# Designing a minibinder against RaiA

Our target is the ribosome-associated translation inhibitor RaiA from the Parcubacteria group, possibly just one domain of it. The site is a largely helical surface with adjoining loops, and the binder is a helical protein of 63 residues.

Target sequence: MRLGNIKATNIELTPAIREYVEEKLAYLDELLPSDPSIMADVEVGKTTHHHQKGDVMRCEVNLQVPGALLRVEKTEKDLYKAIDKVKDHLARQIKDWRGRQIGKHRGPRPGKE

Starting binder: DEEEEDEEHDEERERFFERVLAREFAAGFTLATYRRLVREQRQAGPRSFRLFRRLLRRALRRQ

Predicted starting complex, target first:
Amino acid sequence: MRLGNIKATNIELTPAIREYVEEKLAYLDELLPSDPSIMADVEVGKTTHHHQKGDVMRCEVNLQVPGALLRVEKTEKDLYKAIDKVKDHLARQIKDWRGRQIGKHRGPRPGKE
Amino acid sequence: DEEEEDEEHDEERERFFERVLAREFAAGFTLATYRRLVREQRQAGPRSFRLFRRLLRRALRRQ
């Protein structure tokens, strides 16, 4: 997979944050086919929800794969935790997408066909 | 919200921060380095910041 962009909102995109994101994407890349069109865009940052307690850290990944856009967004008190959660959930979506690619079905629903 | 896999991810974060710190010490550790690292990691949230600070203190004691 190719990394398209890492965008930071209301935080500094430090080398540590960038590197952690890249390590999680490398894990996800092992689940994907070798396809040069597969690209990930990442957003990280602090949300400014004035009705919430404490800092709210957000991570979103949009992963373009053949025939679909896989999107996961998580918010946590800790940015590294949000990144971990996005990786876990996106790994699930990748597995579902690969299962659907054989039959060209949409949406991961148990019991379909 | 609480997450049941926190300990598993904490171990991954610990190893990651150890690598970050090892690189910073190899590159030359100054007061400016200390201030930058604390500033950078504080913004990311309290759980990872507490872990990072613990590892940083441990590394400094070995100097």

All structures here are models, and every effect on binding is an estimate that no experiment has checked. We compare each candidate with the parent sequence, the best design up to that point.

## p.Ala44Arg and p.Phe49Lys

Binder Ala44, in helix 2, rests on target Tyr80 and forms a backbone hydrogen bond with target Leu79. Binder Phe49 grazes target Asp78. Predicted binding is greatly reduced. Arginine gains a salt bridge to Asp78, but the Leu79 bond and several neighboring hydrogen bonds vanish, and the lysine finds no partner. A long side chain may crowd position 44.

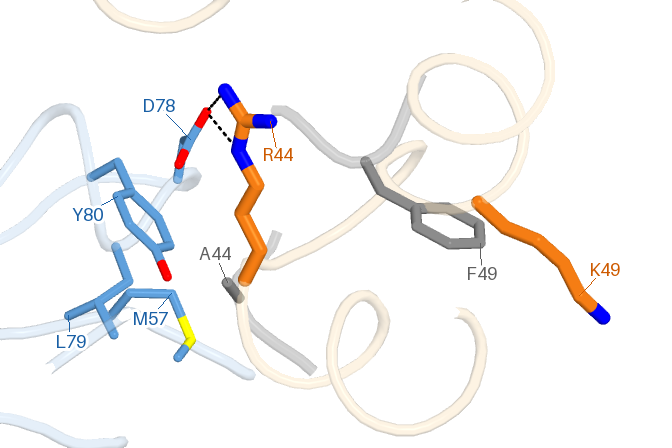
The p.Ala44Arg and p.Phe49Lys swaps near target Asp78, Leu79 and Tyr80, with old side chains gray, new ones orange and target residues blue. Only one of the repeated predictions is pictured each time, with dashes for its possible hydrogen bonds; a bond that most other predictions lack is treated as absent in the text.

## p.Glu3Asp and p.Gln41Arg

Binder Glu3 has no lasting contact, while binder Gln41 hydrogen-bonds to target Tyr80. The pair is predicted to destabilize the complex severely. Arginine only skims target Ala16 and Tyr80, probably a poor setting for a charge, and binder Arg39 loses its salt bridge to target Glu12.

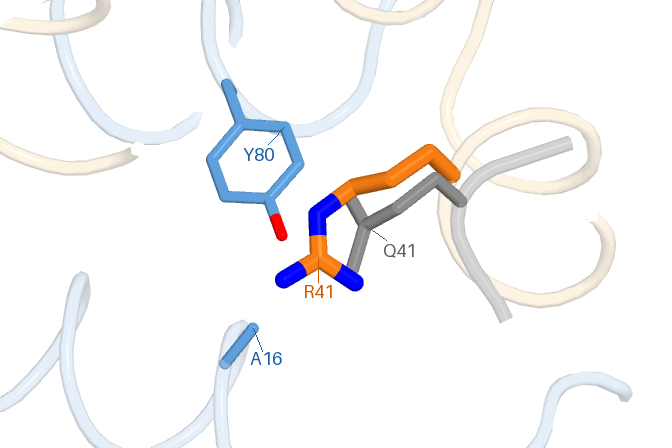
The p.Gln41Arg swap beside target Ala16 and Tyr80.

## p.Glu5Ala and p.Phe16Tyr

In helix 1, binder Glu5 sits near the like charge of target Asp88, and binder Phe16 lies across target Ala16, Glu19, Tyr20 and Glu23. Predicted binding drops sharply. Tyrosine keeps that packing and adds hydrogen bonds to Glu19 and the Ala16 backbone, although binder Arg47 loses its bond to target Asp78. These contacts hardly explain so large a drop.

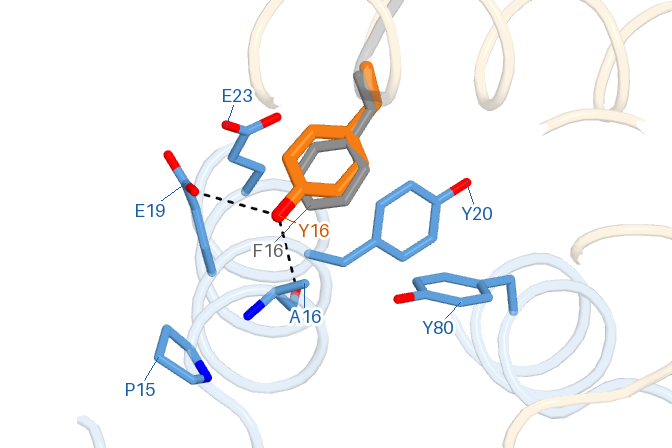
The p.Phe16Tyr swap among target Ala16, Glu19, Tyr20 and Glu23.

## p.Phe16Met and p.Glu40Asp

We change the same binder phenylalanine, along with binder Glu40, which touches target Thr14 near the negative target Glu12. Here predicted binding is much reduced. Aspartate preserves the charge conflict. Methionine reaches target Tyr80 but leaves target Glu19 and Glu23, suggesting that a flat ring covers this helix better.

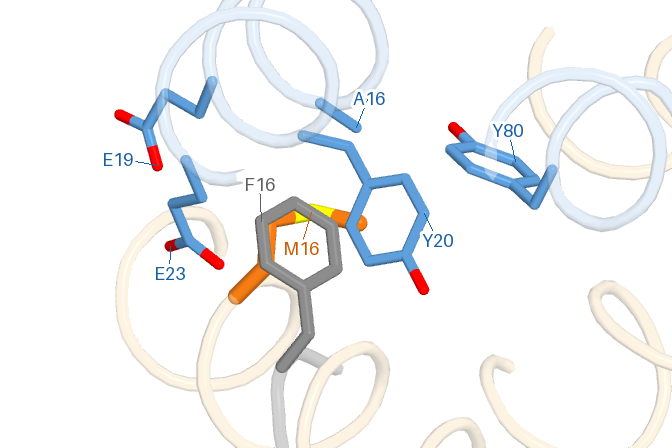
The p.Phe16Met swap with target Ala16, Glu19, Tyr20, Glu23 and Tyr80.

## p.Glu40Gln and p.Arg47Pro

Binder Glu40 again faces target Glu12, and binder Arg47, in helix 3, bonds to target Asp78 through its backbone. These swaps are predicted to stabilize the complex, and the candidate becomes the parent sequence. Neutral glutamine turns a likely repulsion into a hydrogen bond with Glu12, while proline nestles against Asp78. Either could be responsible.

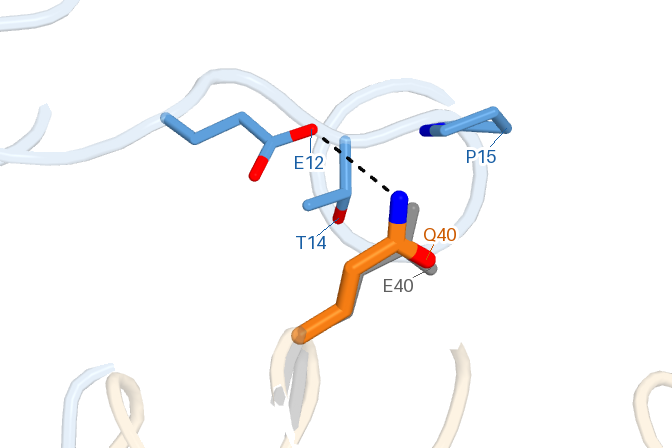
The p.Glu40Gln swap near target Glu12, Thr14 and Pro15.

## p.Gln40Glu and p.Ala44Val

Binder Gln40 bonds to target Glu12, and binder Ala44 meets target Leu79 and Tyr80. Predicted binding is essentially unchanged, so we keep the parent sequence. The charge conflict returns, but valine retains the backbone bond and adds packing against Leu79 and target Ile17. The effects may cancel.

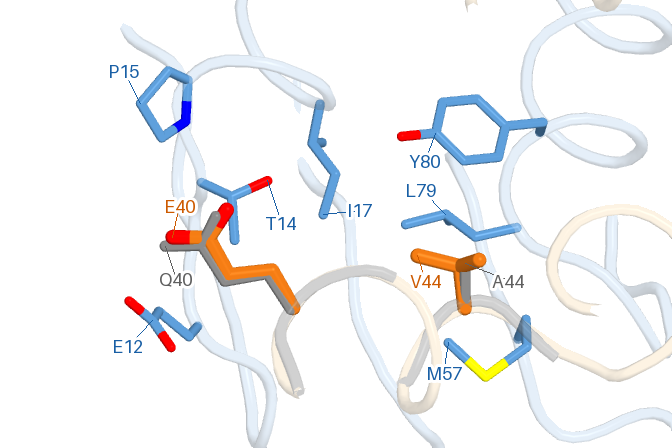
The p.Ala44Val and p.Gln40Glu swaps near target Glu12, Ile17, Leu79 and Tyr80.

## p.Gln40Ile and p.Ala44Gln

Consider the same binder positions, facing target Glu12 and the Leu79–Tyr80 stretch. This combination is predicted to destabilize the complex strongly. Isoleucine cannot hydrogen-bond to Glu12 and touches target Ala16 instead. Glutamine keeps alanine's contacts, but binder Gln41 and Ser48 lose theirs with Tyr80, perhaps through crowding.

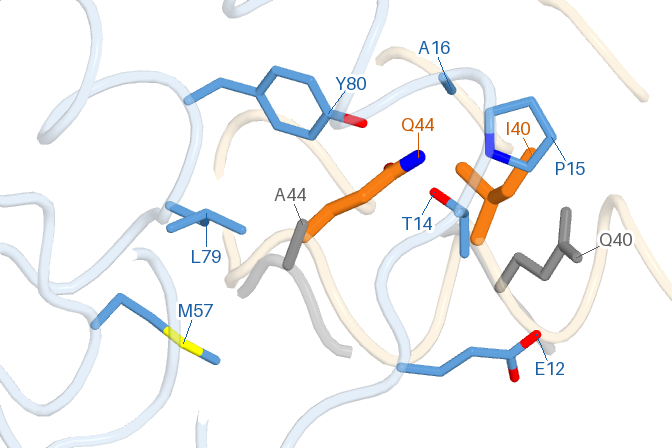
The p.Ala44Gln and p.Gln40Ile swaps near target Glu12, Ala16, Leu79 and Tyr80.

## p.Gln41Trp and p.Pro47Tyr

Binder Gln41 bonds to target Tyr80, and binder Pro47 leans on target Asp78. Predicted binding stays about level, and neither swap is kept. Tryptophan contacts target Ala16, while tyrosine bonds to Asp78 through its backbone and reaches target Lys81. Those gains may be offset by lost hydrogen bonds to Tyr80 and target Glu12.

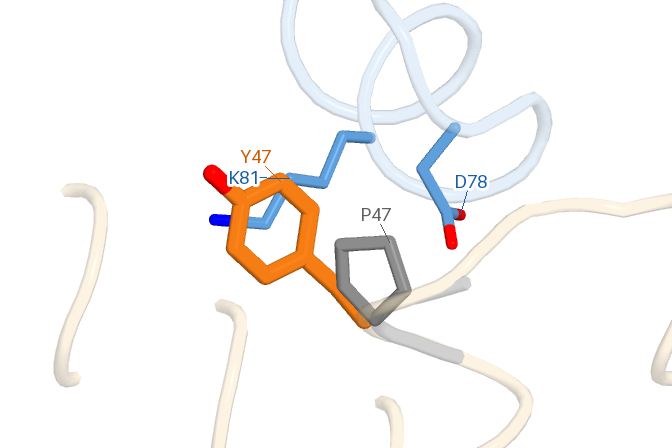
The p.Pro47Tyr swap beside target Asp78 and Lys81.

## p.Phe17Trp and p.Arg39Leu

Binder Phe17 rests against target Tyr80, and binder Arg39 pairs with target Glu12. We see a steep reduction in predicted binding. Tryptophan still touches Tyr80 and adds target Ala16, but leucine makes no lasting contact, and binder Gln40 also releases Glu12. Losing this polar anchor is a plausible cause, though the larger ring may contribute.

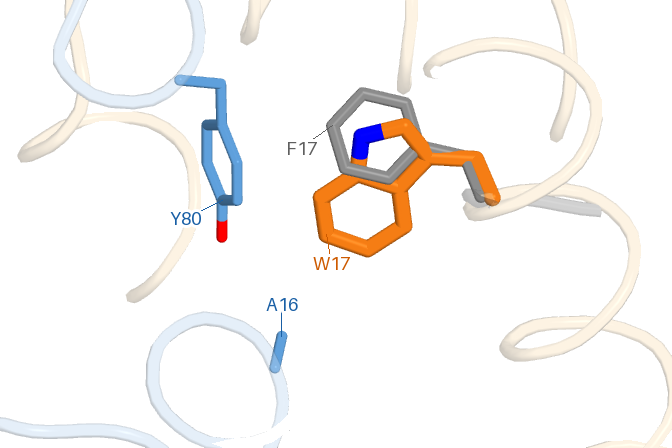
The p.Phe17Trp swap beside target Ala16 and Tyr80.

## p.Gln43Tyr and p.Pro46Glu

Binder Gln43 lies against target Glu12 and bonds to its backbone, while binder Pro46 brushes target Lys77. Predicted binding is reduced. Tyrosine merely grazes target Met57, and glutamate forms no salt bridge with Lys77, so a hydrogen bond seems to go uncompensated.

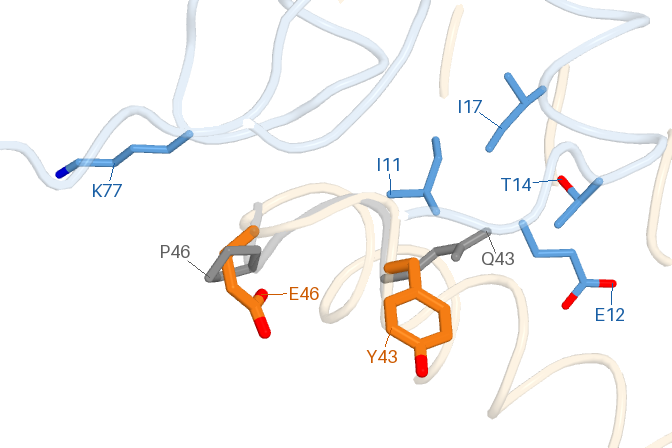
The p.Gln43Tyr and p.Pro46Glu swaps near target Ile11, Glu12 and Lys77.

## p.Arg19Lys and p.Gln41Leu

Binder Arg19 forms a salt bridge with target Glu23, and binder Gln41 bonds to target Tyr80. The model predicts that this pair destabilizes the complex. Lysine reaches both Glu23 and target Glu19, but leucine scarcely meets Tyr80. Position 41 may have surrendered its hydrogen bond without gaining useful packing.

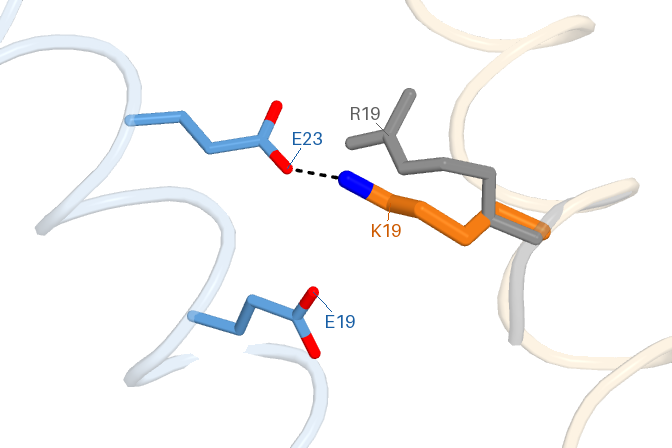
The p.Arg19Lys swap with target Glu19 and Glu23.

## p.Phe17Gln and p.Pro46Gln

Binder Phe17 presses on target Tyr80, whereas binder Pro46 just reaches target Lys77. With both swapped, predicted binding falls. Each glutamine makes only glancing contact. Although binder Phe16 now touches Tyr80, that apparently cannot replace the missing ring.

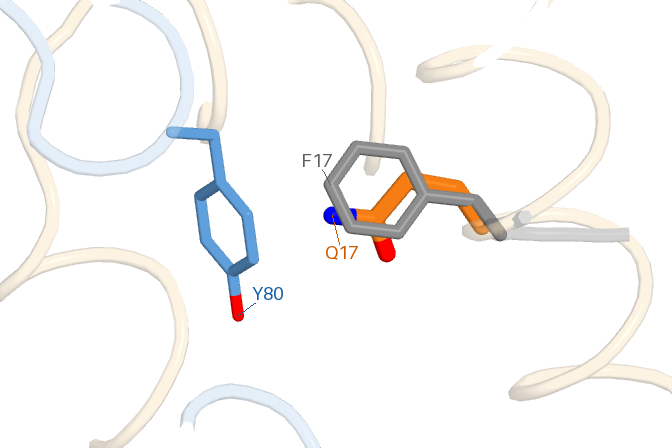
The p.Phe17Gln swap beside target Tyr80.

## p.Glu11Arg and p.Gln41Phe

Binder Glu11 has no regular partner, and binder Gln41 bonds to target Tyr80. Predicted binding is improved, and this becomes our parent sequence. Phenylalanine packs against both target Ala16 and Tyr80, which arginine, tryptophan and leucine did not achieve here. That fit is the likelier explanation, but binder Arg11, despite making no steady contact, could help by shifting the overall charge.

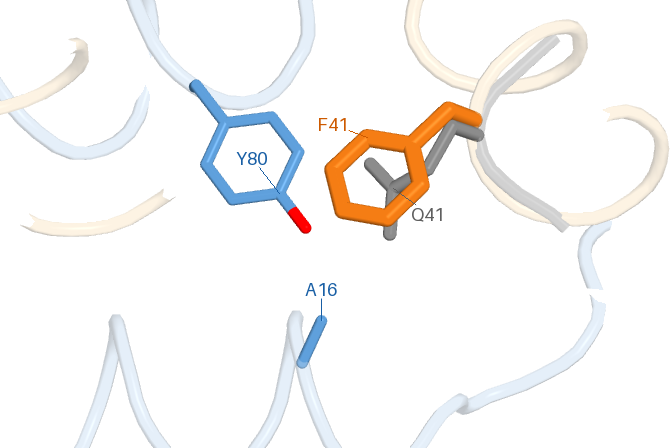
The p.Gln41Phe swap with target Ala16 and Tyr80.

## p.Glu2Asp and p.Val38Ile

Neither binder Glu2 nor binder Val38 holds a contact with the target. Predicted binding is about the same, and the parent sequence stands. Both replacements are conservative and stay off the interface, which probably explains the result.

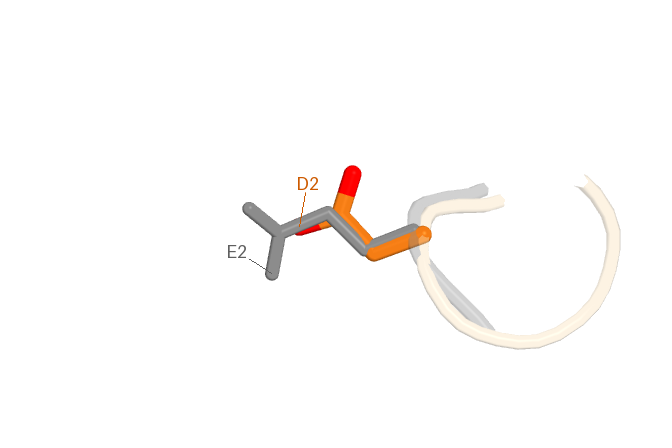
The p.Glu2Asp swap, with no target residue near enough to draw.

## p.Arg13Lys and p.Ala44Phe

Binder Arg13 lies along target Tyr20, Tyr80 and Lys81 and pairs with target Asp84. Binder Ala44 adjoins target Leu79 and Tyr80. The candidate is predicted to destabilize the complex greatly. Lysine pairs with target Asp78 instead, and phenylalanine extends to target Ala16, Ile17 and Tyr20. The binder shifts, and its Phe16 and Phe17 lose packing, as if the added bulk were wedging it out of place.

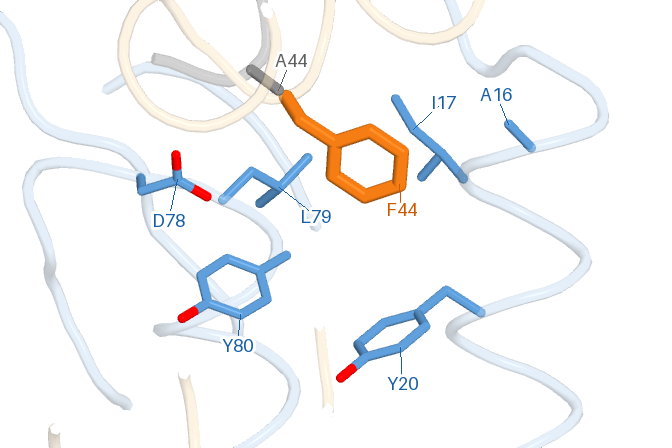
The p.Ala44Phe swap among target Ala16, Ile17, Tyr20, Leu79 and Tyr80.

## p.His9Met and p.Gln40Arg

Binder His9 touches target Asp84 and bonds to target Asp88, while binder Gln40 bonds to target Glu12. The result is reduced predicted binding. Arginine makes a salt bridge with Glu12, but methionine gives up the Asp88 bond and binder Phe41 leaves target Ala16. Those losses may outweigh the new charge pair.

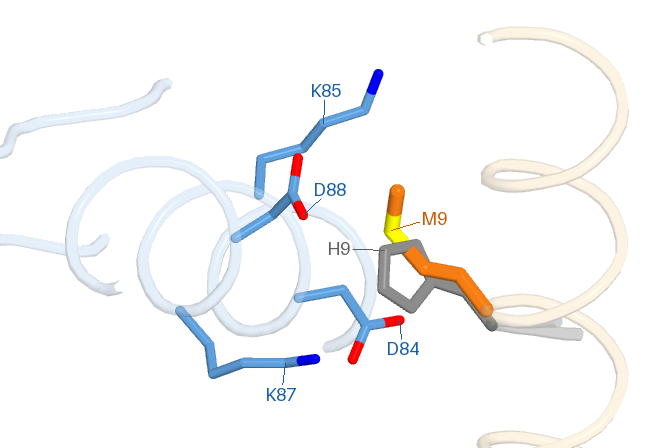
The p.His9Met swap near target Asp84 and Asp88.

## p.Phe16Leu and p.Gln43Pro

Binder Phe16 spans target Ala16, Glu19, Tyr20 and Glu23, and binder Gln43 bonds to the backbone of target Glu12. Together the swaps are predicted to destabilize the complex. Like methionine, leucine trades Glu19 and Glu23 for target Tyr80. Proline loses the hydrogen bond and may distort helix 2, since binder Gln40 and Phe41 also shed contacts.

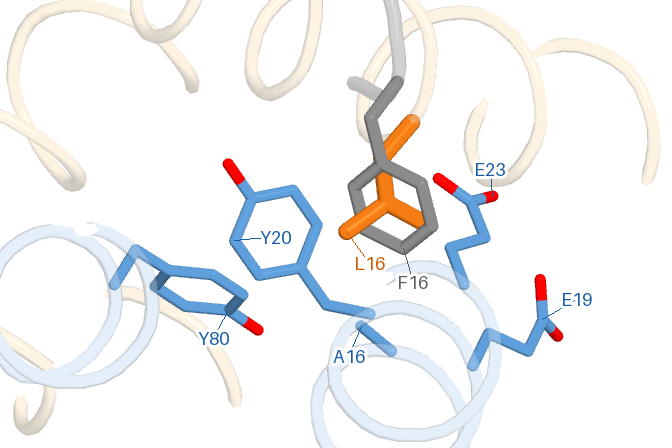
The p.Phe16Leu swap with target Ala16, Glu19, Tyr20, Glu23 and Tyr80.

## The resulting design

The best design carries p.Glu11Arg, p.Glu40Gln, p.Gln41Phe and p.Arg47Pro. Its predicted binding is greatly improved over the start, and its interface is modeled with confidence.

Final binder: DEEEEDEEHDRERERFFERVLAREFAAGFTLATYRRLVRQFRQAGPPSFRLFRRLLRRALRRQ

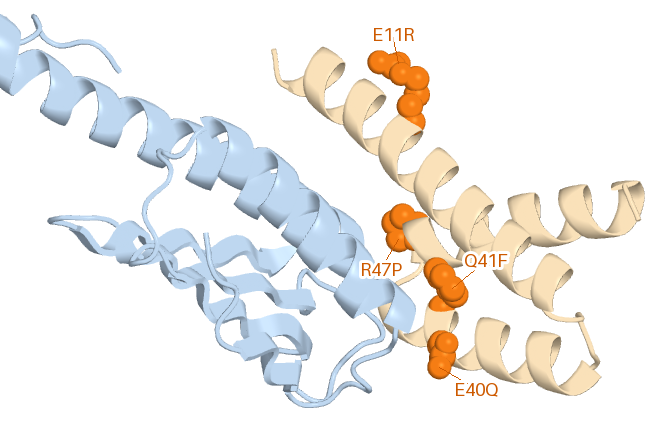
The whole final complex, with the target pale blue, the binder pale orange and side chains that differ from the start as orange spheres.

## What this target wants

Because the swaps came in pairs, these preferences are inferences. The predictions favor an aromatic center, with binder Phe16 across the helix bearing target Tyr20, binder Phe17 against target Tyr80, and binder Phe41 touching both target Ala16 and Tyr80. Binder position 44 does best small, alanine or perhaps valine, keeping its backbone bond to target Leu79.

Around that center, the predictions favor partners for the target's acidic residues. Binder Arg39, Gln40 and Gln43 hold target Glu12, and binder Pro47 and Ser48 meet target Asp78. Binder Arg13 and His9 engage target Asp84 and Asp88, while binder Arg19 and Arg23 pair with target Glu23 and Glu19.

They argue against long or bulky side chains at binder position 44, a charge at 41, replacing phenylalanine at 16 or 17, and giving up the polar contacts to target Glu12. Extra contacts offer little predicted benefit when they come at the expense of existing ones.